Client: The target is a nucleotidyltransferase domain-containing protein from an unclassified Nitrospira.

Target sequence: MKNSPWPTEETMMLDHGLSEHQLQVIKETLERFAPAVESVSVFGSRATGAYKSYSDIDLVLYGDLDEETIDRLWTCFQESNLPYKVDIAAYNLVKHPPLKEHIDRFAKPLFLK

Starting antibody Fv: VH: EVKLVESEGGLVQPGSSMKFSCTASGFTFSTSWMAWVRQVPGKGLEWVANISGSGSTTDYLDSLKSRFIISRDNAKNILYLQMSSLKSEDTATYYCARLAYFIPFDYWGQGTTLTVSS VL: DIVMTQSQKFMSTSVGDRVSVTCKASQNIRNFLAWYQQKPGQSPKALIYSASRRASGVPDRFTGSGSGTDFTLTINNVQSEDLAYFCQQSYSPYYTFGGGTKLEIK

Here is the predicted structure of the unmutated complex.
């Protein structure tokens, strides 16, 4: 049997270009300030593989989220030590059809369960 | 190279109908949301309608939905706007535009002018 | 309907100046805000999206800022042509534009 870096199931690691430390900062910020978040995915260039080293981090958050929670998270990420700009969207609040379609088709879970 | 080219405009009387077309090239038309936006003299830019890549979903400015129909022909890469019961307030330059997920109207045609005057 | 207000319709400035164009939304639209530039006799061109991100090929002298209801397009090193700038929200699928701000160079 060949030794493949590509498993036969959906166990492939997403290449979003973020370090474990950066992922941990994102996870801790969400856990502390947005407990209603059920899951988080990356979308945009980091989901499609078209990112550059300086690309923004585009996160979509799933759960019953309100505008107040998103405003608070936005502030927390703007004040964080992450080296990239973090943009967040709450899936239940996205109304722009091309964005919703992009998220539905291309968003990838940021954290494995 | 994304390119959008609208059909020739015109001068029509109130109550008339008119259909604009927009020929698209340089991108995969059949999977792209498309829109019409008009620029009304003295009022600026106003979104008219959009349509999904397949054509299965359309949305309209509420005041126009009874008179305007957006459609597409994916085999020919053409976007359409059918306008009926035209009024003087429909006088504008009409733009064909691509509607993208980050940049809403990321590419625009050159525009075509409709004048509705008695 | 989300009303986008650009309170200054005209702004006088000089080549090389720094200018700030403002846009106010009638409700919180987060960062779903784009800026467009329109030259006389031409169609609009996308300049800024997501409130602060530059579209491809847009020079660094254009900077977008703000979130929620108050947004600013800052133009450094103003060039020598009369240009119009429009904001536009995509928070709602019923997209609306600001009335526009025209720079008058003199």
């Amino acid at each position: 049997m060949k030794n493949s870096p590509w498993p036969t199931e959906e166990t492939m690691m997403l290449d979003h270009g973020l370090s474990e430390h950066q992922l941990q900062v994102i996870k801790e910020t969400l856990e502390r300030f947005a407990p209603a978040v059920e899951s988080v995915s990356v979308f945009g260039s980091r989901a499609t593989g078209a990112y550059k080293s300086y690309s923004d981090i585009d996160l979509v958050l799933y759960g019953d989220l309100d505008e107040e929670t998103i405003d608070r998270l936005w502030t927390c990420f703007q004040e964080s030590n992450l080296p990239y700009k973090v943009d967040i969207a709450a899936y239940n609040l996205v109304k722009h059809p091309p964005l919703k379609e992009h998220i539905d088709r291309f968003a990838k879970p940021l954290f494995l369960k | 190279e994304v390119k959008l080219v609208e059909s020739e405009g015109g001068l029509v009387q109130p109550g008339s109908s008119m259909k604009f077309s927009c020929t698209a090239s340089g991108f995969t038309f059949s999977t792209s949301w498309m829109a019409w936006v008009r620029q009304v003299p003295g009022k600026g830019l106003e979104w008219v309608a959009n349509i999904s890549g397949s054509g299965s979903t359309t949305d309209y400015l509420d005041s126009l939905k009874s008179r305007f129909i957006i459609s597409r022909d994916n085999a020919k890469n053409i976007l359409y706007l059918q306008m009926s019961s035209l009024k003087s307030e429909d006088t504008a330059t009409y733009y064909c535009a691509r509607l993208a997920y980050f940049i809403p109207f990321d590419y625009w045609g050159q525009g075509t002018t409709l004048t509705v005057s008695s | 309907d989300i009303v986008m207000t650009q309170s200054q319709k005209f702004m006088s400035t000089s080549v090389g100046d720094r200018v700030s164009v403002t846009c106010k939304a009638s409700q919180n639209i987060r960062n779903f805000l784009a800026w467009y530039q329109q030259k006389p006799g031409q169609s609009p061109k996308a300049l800024i999206y997501s409130a602060s991100r530059r579209a491809s090929g847009v020079p660094d002298r254009f900077t977008g800022s703000g979130s929620g209801t108050d947004f600013t397009l800052t133009i450094n090193n103003v060039q020598s042509e009369d240009l119009a700038y429009f904001c536009q929200q995509s928070y709602s699928p019923y997209y609306t534009f600001g009335g526009g701000t025209k720079l008058e160079i003199k």

Consultant: All structures and binding outcomes here are computed predictions, and none has been measured experimentally.

Client: Numbering each chain sequentially, what does VH W33Y do?

Consultant: VH W33, in CDR-H1, rests against target P97 and P98 and hydrogen-bonds to E101. The mutant underperforms in silico, so the starting design remains our template. It has no reliable pose, but tyrosine probably cannot both cover the prolines and reach the glutamate as the indole does.

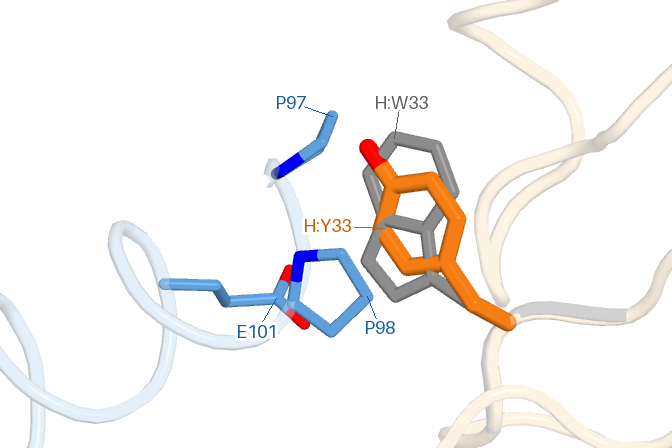
VH W33Y is overlaid on the template's pose near target P97, P98 and E101, with the old side chain gray, the new one orange and target residues blue. These views use one predicted model apiece and draw its polar contacts as dashes; a bond that most other predictions lack is treated as absent in the text.

Client: What about VL Y91W?

Consultant: VL Y91, in CDR-L3, lies against target E67 and hydrogen-bonds to it. Predicted affinity rises, and this mutant becomes the template. Tryptophan gives up the hydrogen bond but touches both E67 and L93, while VL R30 moves from target I70 to E67. The broader ring may fill the space beside these helical residues better.

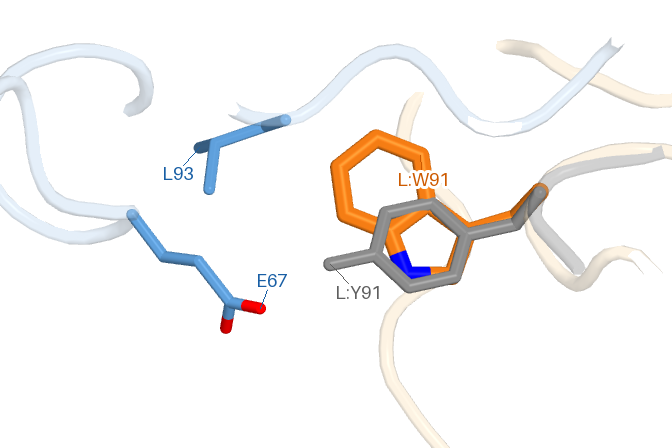
VL Y91W is shown with target E67 and L93.

Client: And VL N31Y?

Consultant: In the current template, this CDR-L1 asparagine only grazes target W74 and D87. The mutation is predicted to strengthen binding and is carried forward. Tyrosine packs against W74, D87 and I88 and hydrogen-bonds to the I88 backbone, though VL F32 loses contact with target L99. Its length likely lets it reach a polar backbone group on the target's strand.

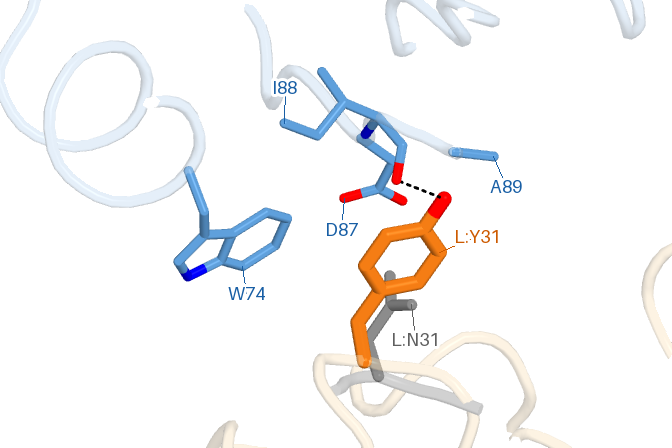
VL N31Y is shown with target W74, D87, I88 and A89.

Client: How does VH F102R fare?

Consultant: VH F102, in CDR-H3, sits against target F43, G44 and D58. Predicted affinity is essentially unchanged, so the template stays. Arginine forms a salt bridge with D58, which may just offset the lost aromatic packing.

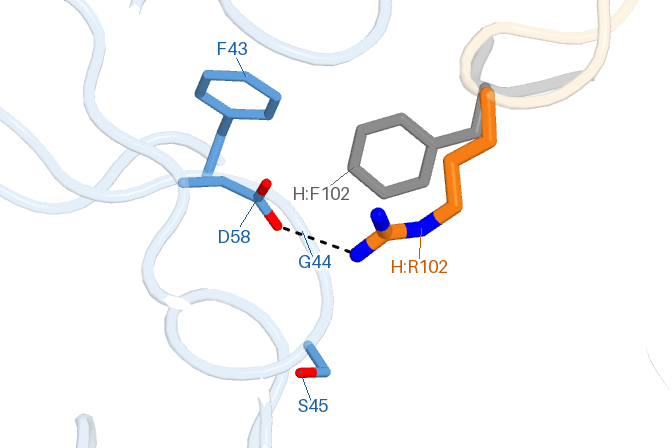
VH F102R is shown with target F43, G44, S45 and D58.

Client: What happens with VH Y101S + VH F102L?

Consultant: VH Y101 contacts target P98, L99 and H102, and VH F102 still lies on F43, G44 and D58. The pair outperforms the template in silico and replaces it. The serine touches P98 and H102, and its backbone hydrogen-bonds to target H96. The leucine only brushes target F43 and L99, and VL W91 loosens from target L93. Smaller side chains may let CDR-H3 settle closer, but neither mutation can be credited alone.

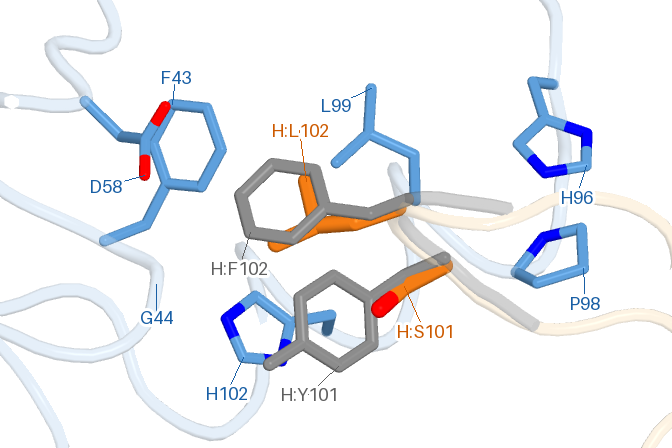
VH Y101S + VH F102L is shown with target F43, D58, H96, P98, L99 and H102.

Client: And VL Y31V + VL S52Y?

Consultant: VL Y31 packs on target D87 and I88 and bonds to the I88 backbone, while VL S52, in CDR-L2, hydrogen-bonds to target K85. Predicted affinity falls sharply, and we keep the template. No dependable pose emerges. Valine cannot supply the tyrosine's hydrogen bond, and a large ring might crowd K85, so either could be responsible.

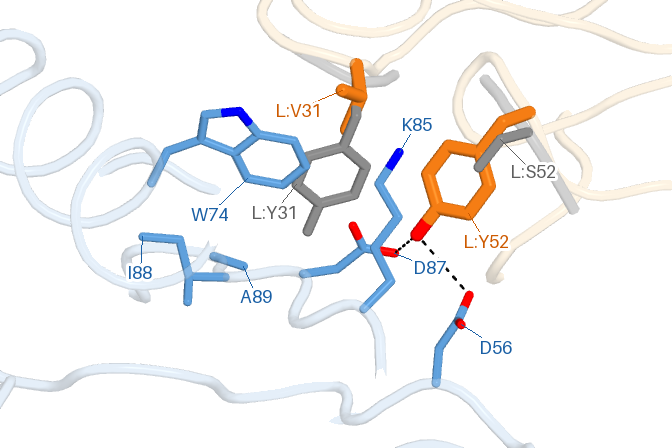
VL Y31V + VL S52Y is shown with target D56, W74, K85, D87 and I88.

Client: What does VH P104I + VL R30N do?

Consultant: VH P104, in CDR-H3, makes only glancing contact with target H96. VL R30, in CDR-L1, forms salt bridges with target E67 and D71. This mutant underperforms badly in silico and is dropped. Its placement is uncertain, but asparagine removes a positive charge facing an acidic helix, and losing proline may relax the loop's shape.

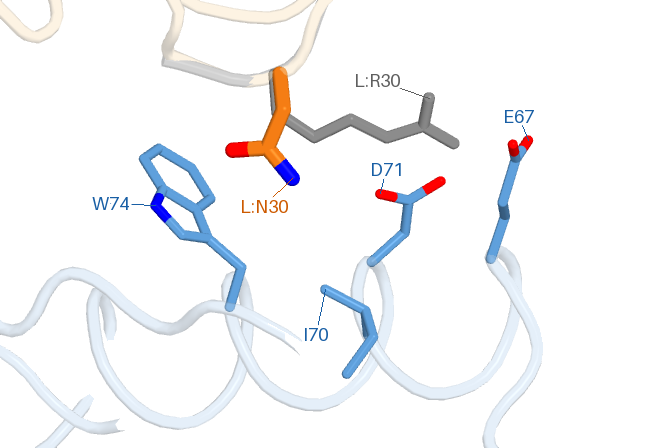
VL R30N is overlaid on the template's pose beside target E67, I70, D71 and W74.

Client: How about VL R53N + VL Y95F?

Consultant: VL R53, in CDR-L2, forms salt bridges with target D56, D58 and D87, despite the like charge of K85 nearby. VL Y95, in CDR-L3, packs against target H96 and hydrogen-bonds to it. Together the mutations are predicted to weaken binding greatly, so neither is kept. There is no trustworthy pose. Losing the aspartates' counter-charge and losing the hydroxyl near H96 are both plausible causes.

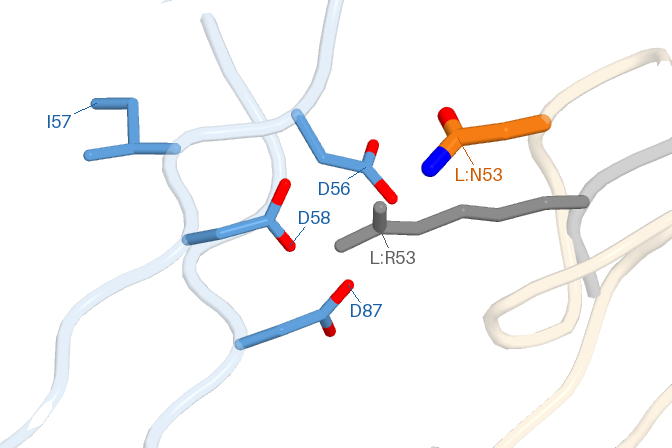
VL R53N is shown with target D56, I57, D58 and D87.

Client: What comes of VH L102Y + VL S52E?

Consultant: VH L102 lightly touches target F43 and L99, and VL S52 hydrogen-bonds to target K85. Predicted affinity falls, leaving the template in place. The tyrosine packs on target F43 and H102 and bonds to the G44 backbone, the glutamate forms a salt bridge with K85, and VH S101 gains a bond to the target P98 backbone. These gains don't explain the result, although VL S50 does lose its backbone hydrogen bond to K85.

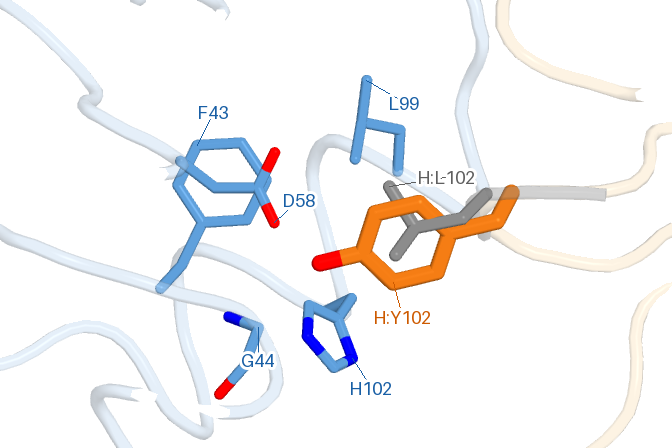
VH L102Y is shown with target F43, G44, D58, L99 and H102.

Client: And VL Y31F?

Consultant: The tyrosine's ring lies on target D87 and I88, with a hydrogen bond to the I88 backbone. The mutant underperforms by a wide margin in silico and is set aside. Phenylalanine keeps that packing but loses the bond, and framework residue VL S67 comes away from target W74. Since only the hydroxyl differs, it likely anchors this part of the interface.

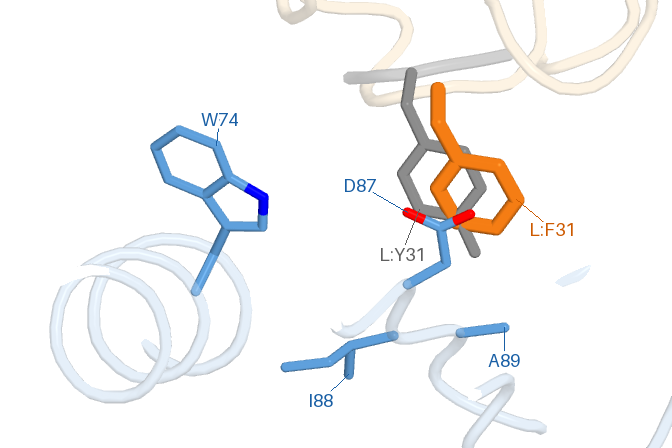
VL Y31F is shown with target W74, D87, I88 and A89.

Client: What about VH A100N?

Consultant: VH A100, in CDR-H3, hydrogen-bonds to target H96 through its backbone. The mutation is predicted to weaken binding, so alanine stays. Asparagine keeps that bond and adds no contact of its own. VH L99 loses touch with H96 while VH S101 picks up target L99, suggesting that the larger side chain nudges the loop.

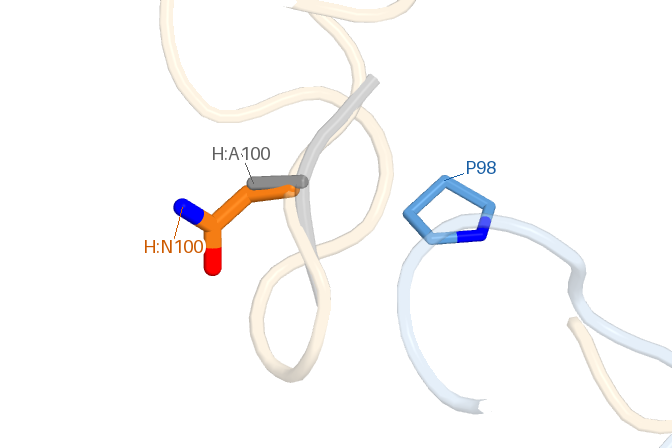
VH A100N is shown with target P98.

Client: How does VH L99R + VL N28G do?

Consultant: VH L99, in CDR-H3, nestles against target H96 and P98, and VL N28, in CDR-L1, hydrogen-bonds to target D71. Predicted affinity falls steeply, and the template is unchanged. The complex cannot be modelled with confidence. Arginine may suit the largely nonpolar contact poorly, and glycine has no side chain to offer D71, but their effects cannot be separated.

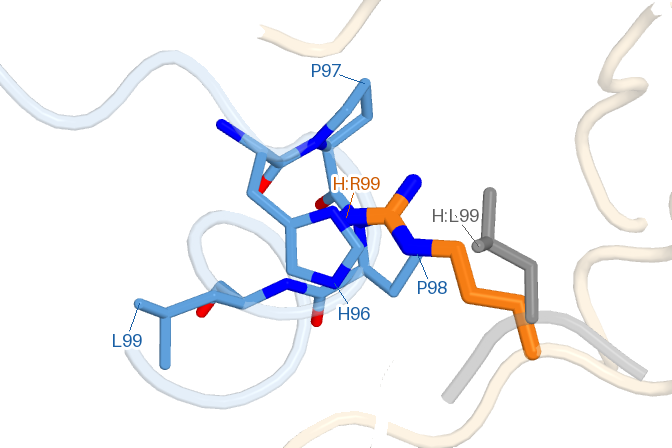
VH L99R is overlaid on the template's pose near target H96, P97, P98 and L99.

Client: And VH L102Q + VL R53K?

Consultant: VH L102 skims target F43 and L99, while VL R53 pairs with target D56, D58 and D87. Binding is predicted to weaken markedly, so we discard the pair. The antibody shifts position: glutamine just reaches target P35, lysine finds no stable partner, and VL S50 and S52 lose their bonds to target K85. Lysine keeps the charge but may be unable to bridge several carboxylates as arginine's broad guanidinium group can. The glutamine could also contribute.

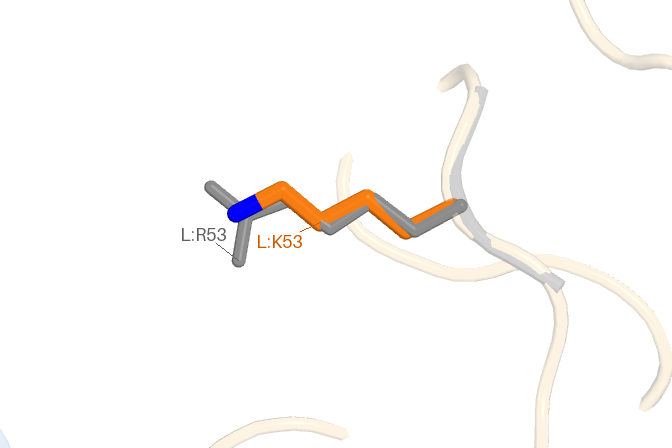
VL R53K is shown with the template laid onto the mutant's pose, with no target residue near enough to draw.

Client: What does VL Y31S do?

Consultant: VL Y31 spans target D87 and I88 and bonds to the I88 backbone. In silico the mutant underperforms severely, and tyrosine is retained. No convincing pose is found. Serine has a hydroxyl but is probably too short to deliver it. Taken with the asparagine and phenylalanine results, this suggests the site needs both the ring and its hydroxyl.

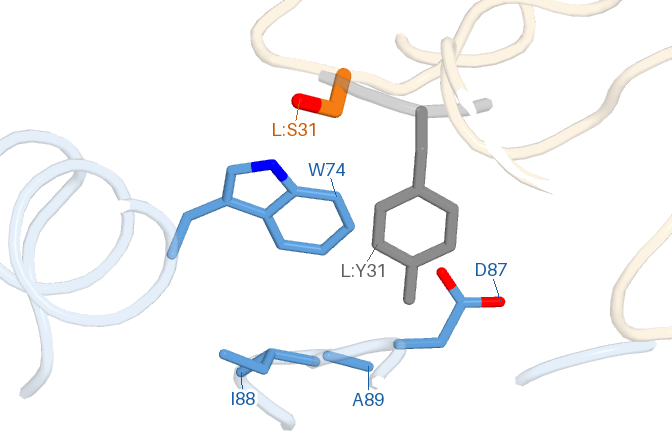
VL Y31S is shown with target W74, D87, I88 and A89.

Client: And VL W91F?

Consultant: In this template, VL W91 has only light contact with target E67, L93 and K95. Predicted affinity falls a long way, so tryptophan stays. Phenylalanine still grazes E67 and K95. VL R30 shifts toward target I70 and the I88 backbone, losing its packing on E67 and its salt bridge with D71. The ring's own contacts explain little, so tryptophan may act by keeping that arginine well placed.

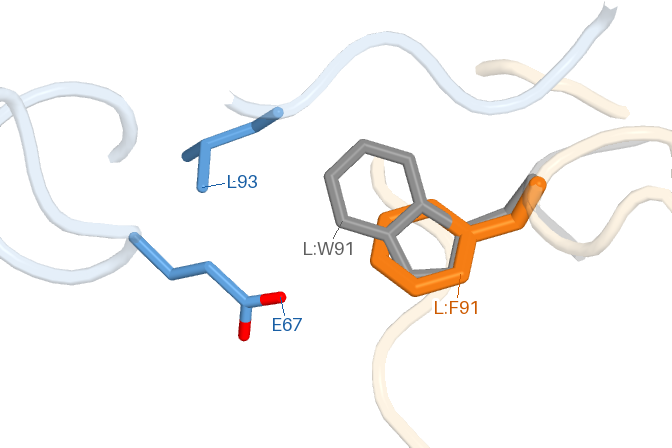
VL W91F is shown with target E67 and L93.

Client: Which design is best overall?

Consultant: The template carrying VH Y101S + VH F102L + VL N31Y + VL Y91W. Its predicted affinity is far above that of the starting design, and its interface is modelled with confidence.

Final sequence: VH: EVKLVESEGGLVQPGSSMKFSCTASGFTFSTSWMAWVRQVPGKGLEWVANISGSGSTTDYLDSLKSRFIISRDNAKNILYLQMSSLKSEDTATYYCARLASLIPFDYWGQGTTLTVSS VL: DIVMTQSQKFMSTSVGDRVSVTCKASQNIRYFLAWYQQKPGQSPKALIYSASRRASGVPDRFTGSGSGTDFTLTINNVQSEDLAYFCQQSWSPYYTFGGGTKLEIK

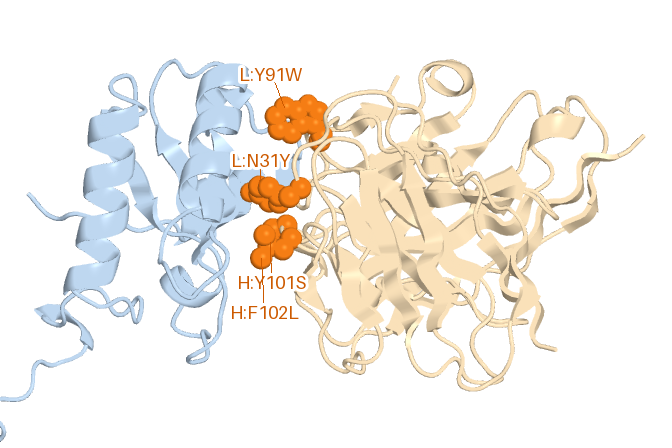
The whole final complex is shown with the target pale blue, the antibody pale orange and side chains that differ from the start as orange spheres.

Client: What does this target want from a binder?

Consultant: The predictions favor tyrosine at VL 31, reaching the target I88 backbone, and tryptophans at VH 33, over target P97, P98 and E101, and at VL 91, near target E67. Single mutations support all three.

They also favor arginine at VL 30, facing target E67 and D71, and at VL 53, facing target D56, D58 and D87. Around target H96 and P98, they favor a compact CDR-H3 with VH L99, A100, S101 and L102, alongside VL Y95. Small polar VL N28 and S52 supply hydrogen bonds to target D71 and K85. Apart from VH A100, this evidence comes from paired mutations and is less certain.

The predictions argue against shrinking the tryptophans, removing the ring or hydroxyl at VL 31, replacing either arginine, or enlarging VH 100. A new salt bridge is no guarantee either, since neither VH F102R nor the mutant containing VL S52E raises predicted affinity.